Editing a minibinder against a bacterial lysozyme

How can a small protein cover a greasy surface without stranding the charges around it? That is the problem posed by this site on a lysozyme from Pseudomonadota, where helices display valine and methionine side chains near both acidic and basic residues. Our binder is a helical miniprotein of 83 residues. All structures and effects described here come from computer prediction, and none has been confirmed by experiment.

Target sequence: MASRIKTSVVIGMVATALISGAEGLRTQAYKDPVGIPTICFGETRGVKIGDTATREQCRAMLDGRLVEISAAIDRCLVTAVPDMSYAALLSLAYNIGSGAFCASTLVKKANAGDVAGACEEILRWDKAGGVALPGLTRRRGDEHDLCRQGLGGKPHSRGAGI

Starting binder: DVKKLIDEIQKELNKKKDGEIDLSLALKFKKLQSLVKIVMKNLAKEIEEARKELIEFFGKEKGIKIFIEEVKGFLKELEKANQ

The predicted pose of the binder on its target:
Amino acid sequence: MASRIKTSVVIGMVATALISGAEGLRTQAYKDPVGIPTICFGETRGVKIGDTATREQCRAMLDGRLVEISAAIDRCLVTAVPDMSYAALLSLAYNIGSGAFCASTLVKKANAGDVAGACEEILRWDKAGGVALPGLTRRRGDEHDLCRQGLGGKPHSRGAGI
Amino acid sequence: DVKKLIDEIQKELNKKKDGEIDLSLALKFKKLQSLVKIVMKNLAKEIEEARKELIEFFGKEKGIKIFIEEVKGFLKELEKANQ
Repeated sequence: MASRIKTSVVIGMVATALISGAEGLRTQAYKDPVGIPTICFGETRGVKIGDTATREQCRAMLDGRLVEISAAIDRCLVTAVPDMSYAALLSLAYNIGSGAFCASTLVKKANAGDVAGACEEILRWDKAGGVALPGLTRRRGDEHDLCRQGLGGKPHSRGAGI
Repeated sequence: DVKKLIDEIQKELNKKKDGEIDLSLALKFKKLQSLVKIVMKNLAKEIEEARKELIEFFGKEKGIKIFIEEVKGFLKELEKANQ
């Protein structure tokens, strides 16, 4: 199955730039806050404490994981979205998981033809354990802005309404 | 020779201050697309579009730096997959 990331260099480059900037790079395995062994740009599959990886290996893991996530979300996101919007949604799905992404109101709105509304739904995914985290809020803001830029909109241009 | 062409592209791209995809680089990307049989309309155009989008989103200085790193990563993955 050819995922959309394999057919667009733009999607691949933009998504990896977003994710690598947001996740940071750890070349030595560590335990995340809930004790899960993690390495590279947030990779947990098959990771054991004591594992190491080069920057090149970490990039290859990210690239491979993005192919998997793109294939998964292509099965549930059945509407055409612009490349920059897709890159933003792929970055979100990488962070929250394809299962949560596919079950989201975001996907329902996109599939109903409301891609702009889907972009707005990104902002709601800023919590861990019910608490908004500033780093997550900023990451969602960046993904939202890119999603809207893909539609020709301006990022964060809405004034606080009076 | 995919590896040699990739090395030439990386070397030439590093010489461009702003990561510009001029005619010389565009022709090399076209040759690379043919050698690796990349199924898309125009690889060079895709690369230039990524440059424009990264600059627009991250700003000129940061966007150019990110773009050059992303092209290097892309080329390394192509070389690895072509082995």

The binder meets the target mainly through its third and fourth helices. Each step edits the baseline, the best design so far, and is compared with it. Edits always refer to binder residues.

Problem 1. Should the variant with E49K and G73D be considered a downgrade in predicted binding from the starting design?

Solution. No, an upgrade. In helix 3, binder E49 rests against target V10; K49 keeps that contact and adds a salt bridge to target D83. In helix 4, G73 only grazes target R59, whereas D73 lies against it and forms salt bridges with target R55 and R59. Both edits put a charge near its opposite, a plausible source of the gain, but neither can be credited alone. Both enter the baseline.

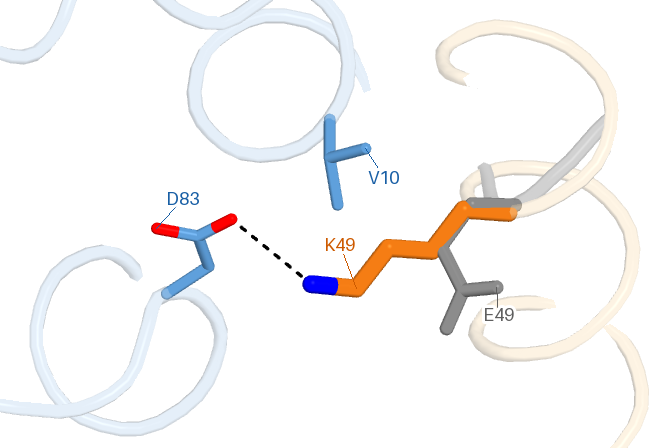
Binder edit E49K near target V10 and D83, with the old side chain gray, the new one orange and target residues blue. The close-ups each come from a single predicted structure, whose polar contacts are dashed; a bond that most other predictions lack is treated as absent in the text.

Problem 2. In predicted binding, is the variant with K30S and E53Y an improvement or a regression?

Solution. A regression. Position 30, in helix 2, has no lasting contact with the target as either lysine or serine. E53, in helix 3, lies against target M84 and hydrogen bonds with target Q149. Y53 touches target V10 and M84 but gives up those bonds, and the bridge from binder K49 to target D83 disappears. The contacts point toward E53Y, though this step cannot separate the edits. The baseline stays.

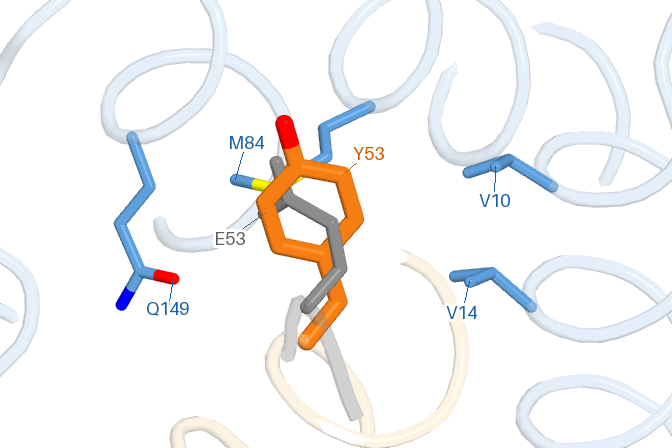
E53Y beside target V10, M84 and Q149.

Problem 3. How would you categorise E53Y alone: predicted to enhance affinity, reduce it or leave it unchanged?

Solution. Predicted to reduce it. The tyrosine again trades the hydrogen bonds with target Q149 for contact with target V10, and binder K49 again loses its salt bridge. A new contact between binder I66 and target A17 does not compensate. E53Y is thus harmful without K30S, probably because added nonpolar contact cannot repay the lost polar pairings. We discard it.

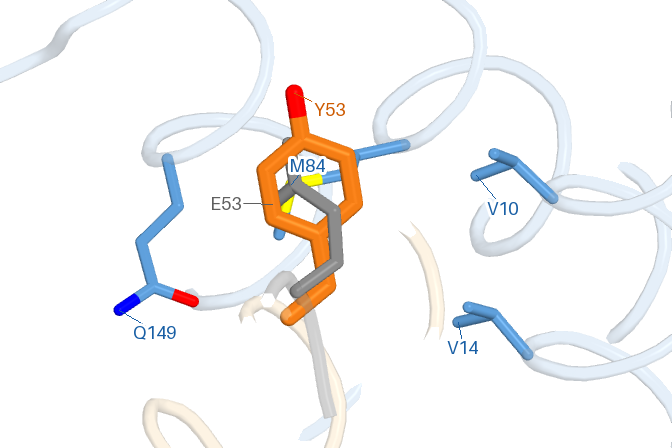
E53Y as a single edit, with target V10, M84 and Q149.

Problem 4. Should A50L be considered a downgrade in predicted binding?

Solution. Yes, a large one. Binder A50, in helix 3, nestles against target V10 and M13. With leucine, the prediction finds no reliable placement for the binder, so there are no new contacts to inspect. A likely reading is that the helices meet too closely here to admit more than a small side chain. A50 stays.

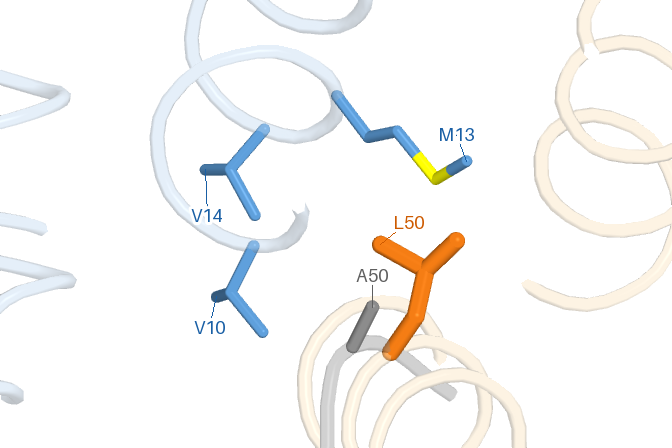
A50L among target V10, M13 and V14.

Problem 5. Is E70Y a predicted improvement or a regression in binding?

Solution. A severe regression. Binder E70, in helix 4, lies along target M13, hydrogen bonds to target T16 and pairs with the charge of target R59. The tyrosine variant has no trustworthy docked arrangement. A neutral ring cannot form that salt bridge, which may help explain the result. The baseline is unchanged.

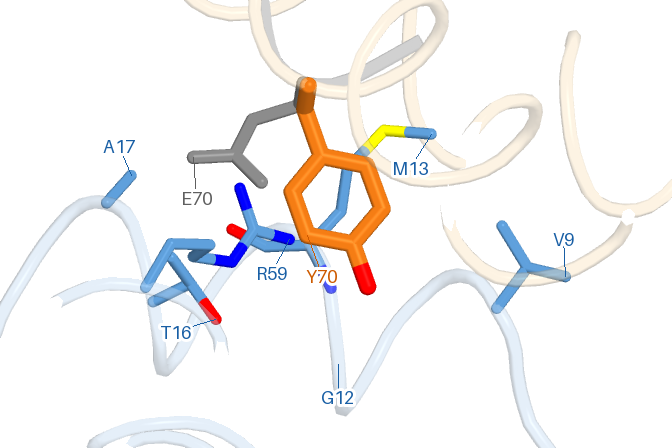
E70Y near target M13, T16 and R59.

Problem 6. Which category fits F57Y with E70R: affinity-enhancing, affinity-reducing or affinity-neutral, as predicted?

Solution. Strongly affinity-reducing in the prediction. Binder F57, in helix 3, sits against target D142, D145, L146 and Q149, and tyrosine adds a hydroxyl to that ring. E70R puts a positive charge where an acid paired with target R59. The complex becomes too uncertain to read. Repulsion is a reasonable suspect, but the effect of F57Y alone is unknown. Neither edit is kept.

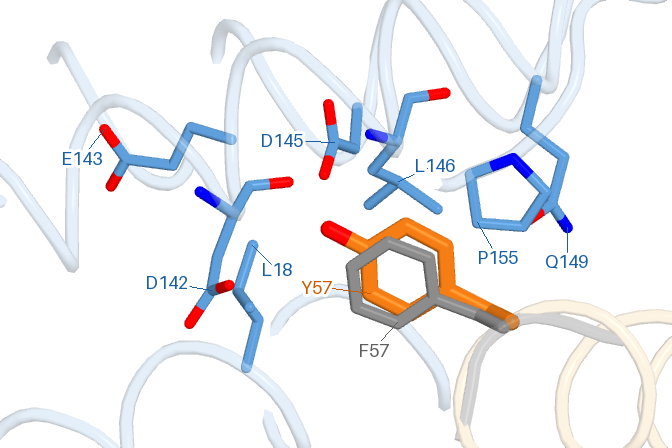
F57Y, with the variant laid onto the earlier design's pose, near target D142, D145, L146 and Q149.

Problem 7. Should M40S with K49N be considered a downgrade in predicted binding?

Solution. Yes, a steep one. In the baseline, binder M40 reaches from a loop to target V9, while K49 touches target V10 and bridges to target D83. The variant cannot be placed with confidence. Serine offers little nonpolar surface and asparagine has no charge, so either loss, or both, could be responsible. The baseline stands.

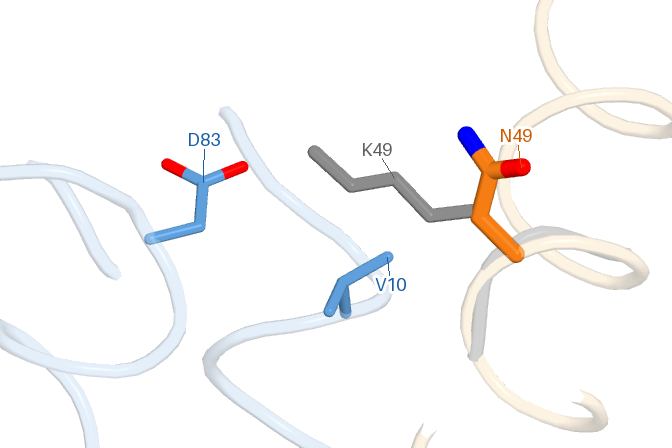
K49N beside target V10 and D83.

Problem 8. For predicted binding, is E70M an improvement or a regression?

Solution. A large regression. Binder M70 fits against target M13, T16 and A17, but lacks the glutamate's hydrogen bond to target T16 and salt bridge to target R59. Since even this flexible side chain fares badly, the trouble at position 70 seems to go beyond bulk. Tyrosine, arginine and methionine all lack the carboxylate. E70 stays.

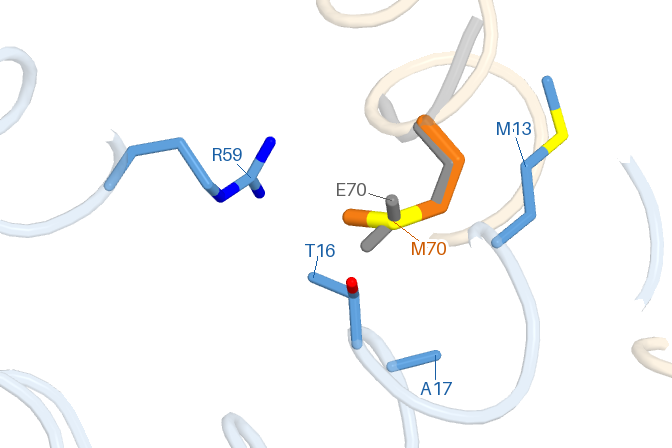
E70M with target M13, T16, A17 and R59.

Problem 9. Is D73E best categorised as enhancing, reducing or neutral for predicted affinity?

Solution. Essentially neutral. Binder D73 bridges to target R55 and R59; the longer E73 still leans on R59 but forms neither bridge. The contacts do not explain why this costs so little. Perhaps a negative charge near the arginines is enough, or these bridges contribute little. The baseline keeps D73.

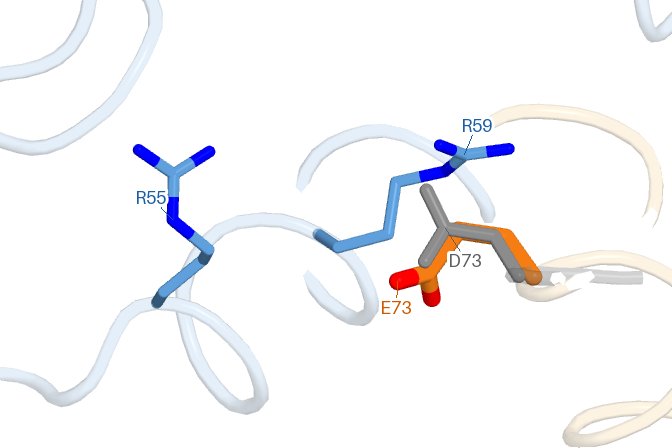
D73E next to target R55 and R59.

Problem 10. Should E53N be considered a downgrade in predicted binding?

Solution. Yes, a downgrade. Binder N53 still touches target M84 but does not hydrogen bond with target Q149. Binder E70 also exchanges its hydrogen bond to target T16 for simple contact. The shorter asparagine and the larger tyrosine both lose the link to Q149, suggesting that glutamate's reach and chemistry matter together. The edit is dropped.

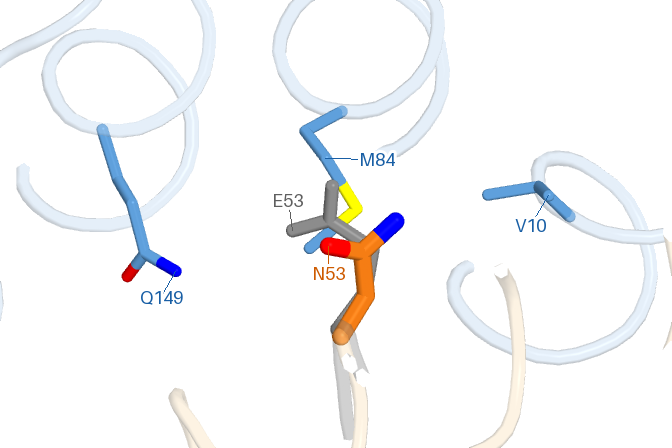
E53N near target V10, M84 and Q149.

Problem 11. Are E46P and K80E together a predicted improvement or a regression in binding?

Solution. A regression. Binder E46, in helix 3, hydrogen bonds to the backbone of target V9, whereas P46 merely brushes target V9 and V10. Binder K80, in helix 4, rests on target E56, while E80 makes no steady contact, perhaps because like charges repel. Binder K49 also loses its bridge to target D83. The blame cannot be divided, and neither edit is kept.

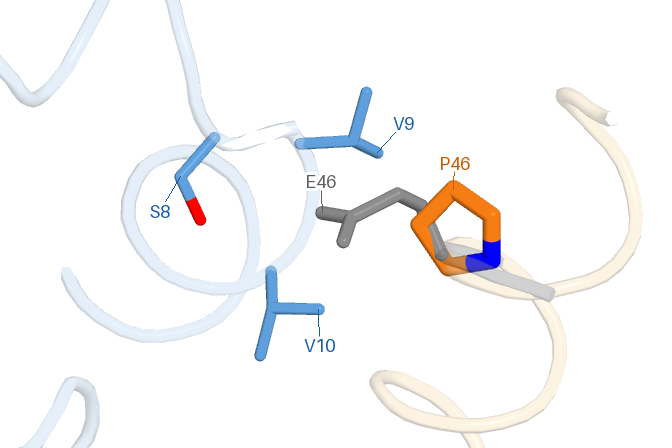
E46P beside target S8, V9 and V10.

Problem 12. How would you categorise K80R for predicted affinity: enhancing, reducing or neutral?

Solution. Enhancing. Binder K80 lies against target E56, while R80 only skims target A60. Arginine preserves the positive charge near an acidic part of the target, but these contacts do not account for the gain. K80R joins the baseline.

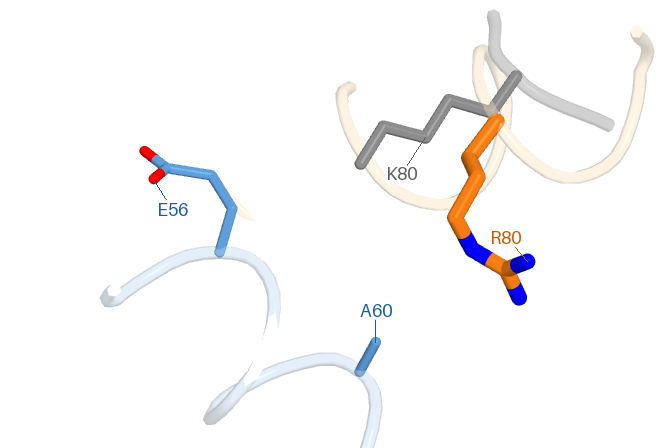
K80R near target E56 and A60.

Problem 13. Should M40V be considered a downgrade in predicted binding?

Solution. No, an upgrade. In the binder's loop, M40 touches target V9, whereas V40 settles against target T7. Binder V39 now meets T7 too, and binder E46 comes to rest on target V9. The compact, still nonpolar side chain may let the loop sit closer to this end of the target helix. M40V is carried forward.

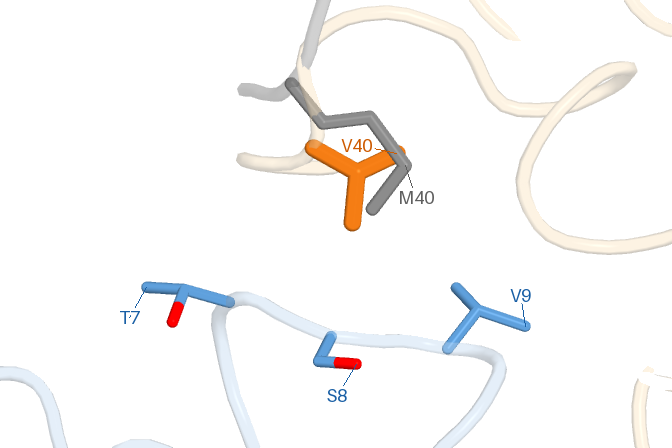
M40V alongside target T7, S8 and V9.

Problem 14. In predicted binding, is E53P an improvement or a regression?

Solution. A large regression. Binder P53 keeps contact with target M84 but loses the hydrogen bonds with target Q149, although binder E56 picks one up. Binder V39 and V40 leave target T7, and binder E46 loses its bond to the backbone of target V9. Beyond the loss common to every edit at 53, proline probably distorts helix 3, which would explain the distant damage. E53 stays.

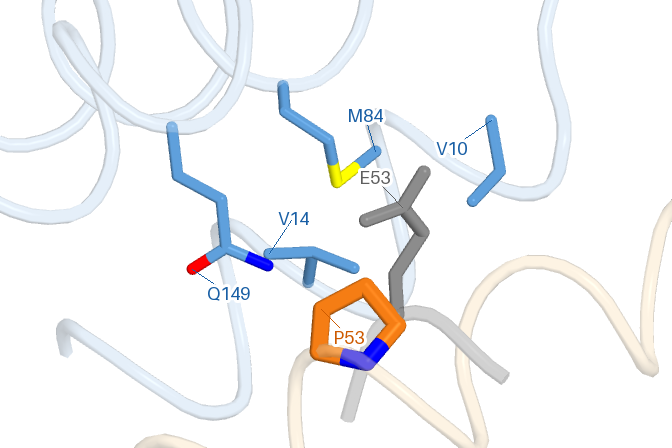
E53P with target V10, M84 and Q149.

Problem 15. Which predicted category fits F57S with E70W: affinity-enhancing, affinity-reducing or affinity-neutral?

Solution. Sharply affinity-reducing, by prediction. In this baseline, binder F57 also reaches target L18, and binder E70 adds a hydrogen bond to the backbone of target A17. Serine removes the ring at 57, tryptophan removes the carboxylate at 70, and no dependable complex emerges. This agrees with the other edits at 70 but does not isolate F57S. Neither edit is kept.

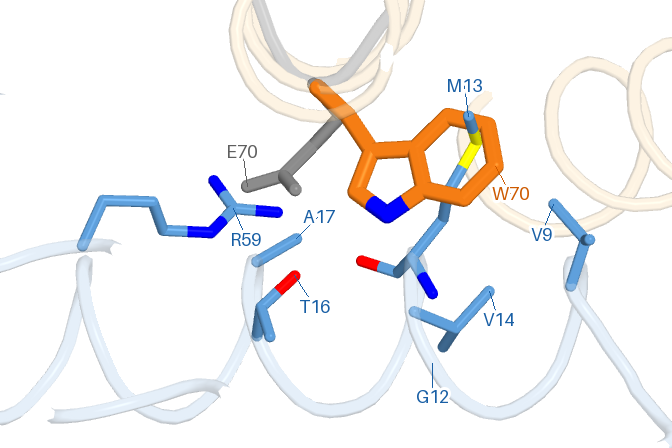
E70W, with the variant laid onto the earlier design's pose, near target M13, T16, A17 and R59.

The best design overall is the baseline from step 13, carrying M40V, E49K, G73D and K80R. Its predicted binding is far better than that of the start, and its interface is modelled with confidence.

Final binder: DVKKLIDEIQKELNKKKDGEIDLSLALKFKKLQSLVKIVVKNLAKEIEKARKELIEFFGKEKGIKIFIEEVKDFLKELERANQ

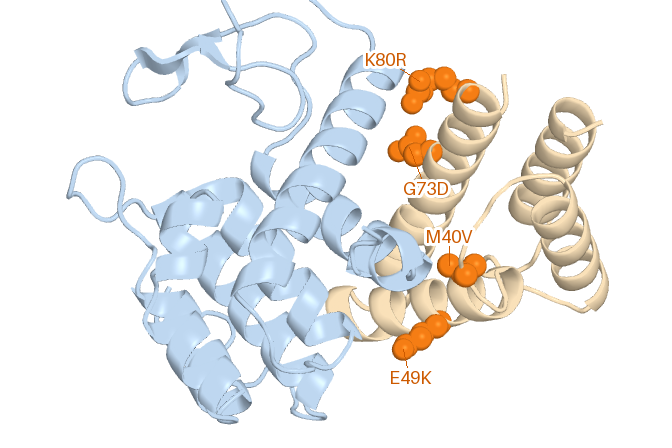
The final complex, with the target pale blue, the binder pale orange and side chains that differ from the start as orange spheres.

What does this target want? The predictions favor a close nonpolar fit over target V9, V10, M13 and V14, supplied by a small binder A50 with I47, L54, V71 and F74 around it. Binder F57 covers the patch around target L18 and L146, though it is never edited alone. In the loop, valine at 40 is preferred to methionine.

Around that core, the predictions favor glutamate at binder 70 for target T16 and R59, and at binder 53 for target Q149. The best design also keeps binder E46 against the target backbone at V9 and V10, and K49 facing target D83, with less certain individual contributions. Either acid serves at 73, and arginine is preferred to lysine at 80. The predictions argue against bulk at 50, proline at 53, and trading the glutamate at 53 or 70 for extra nonpolar contact.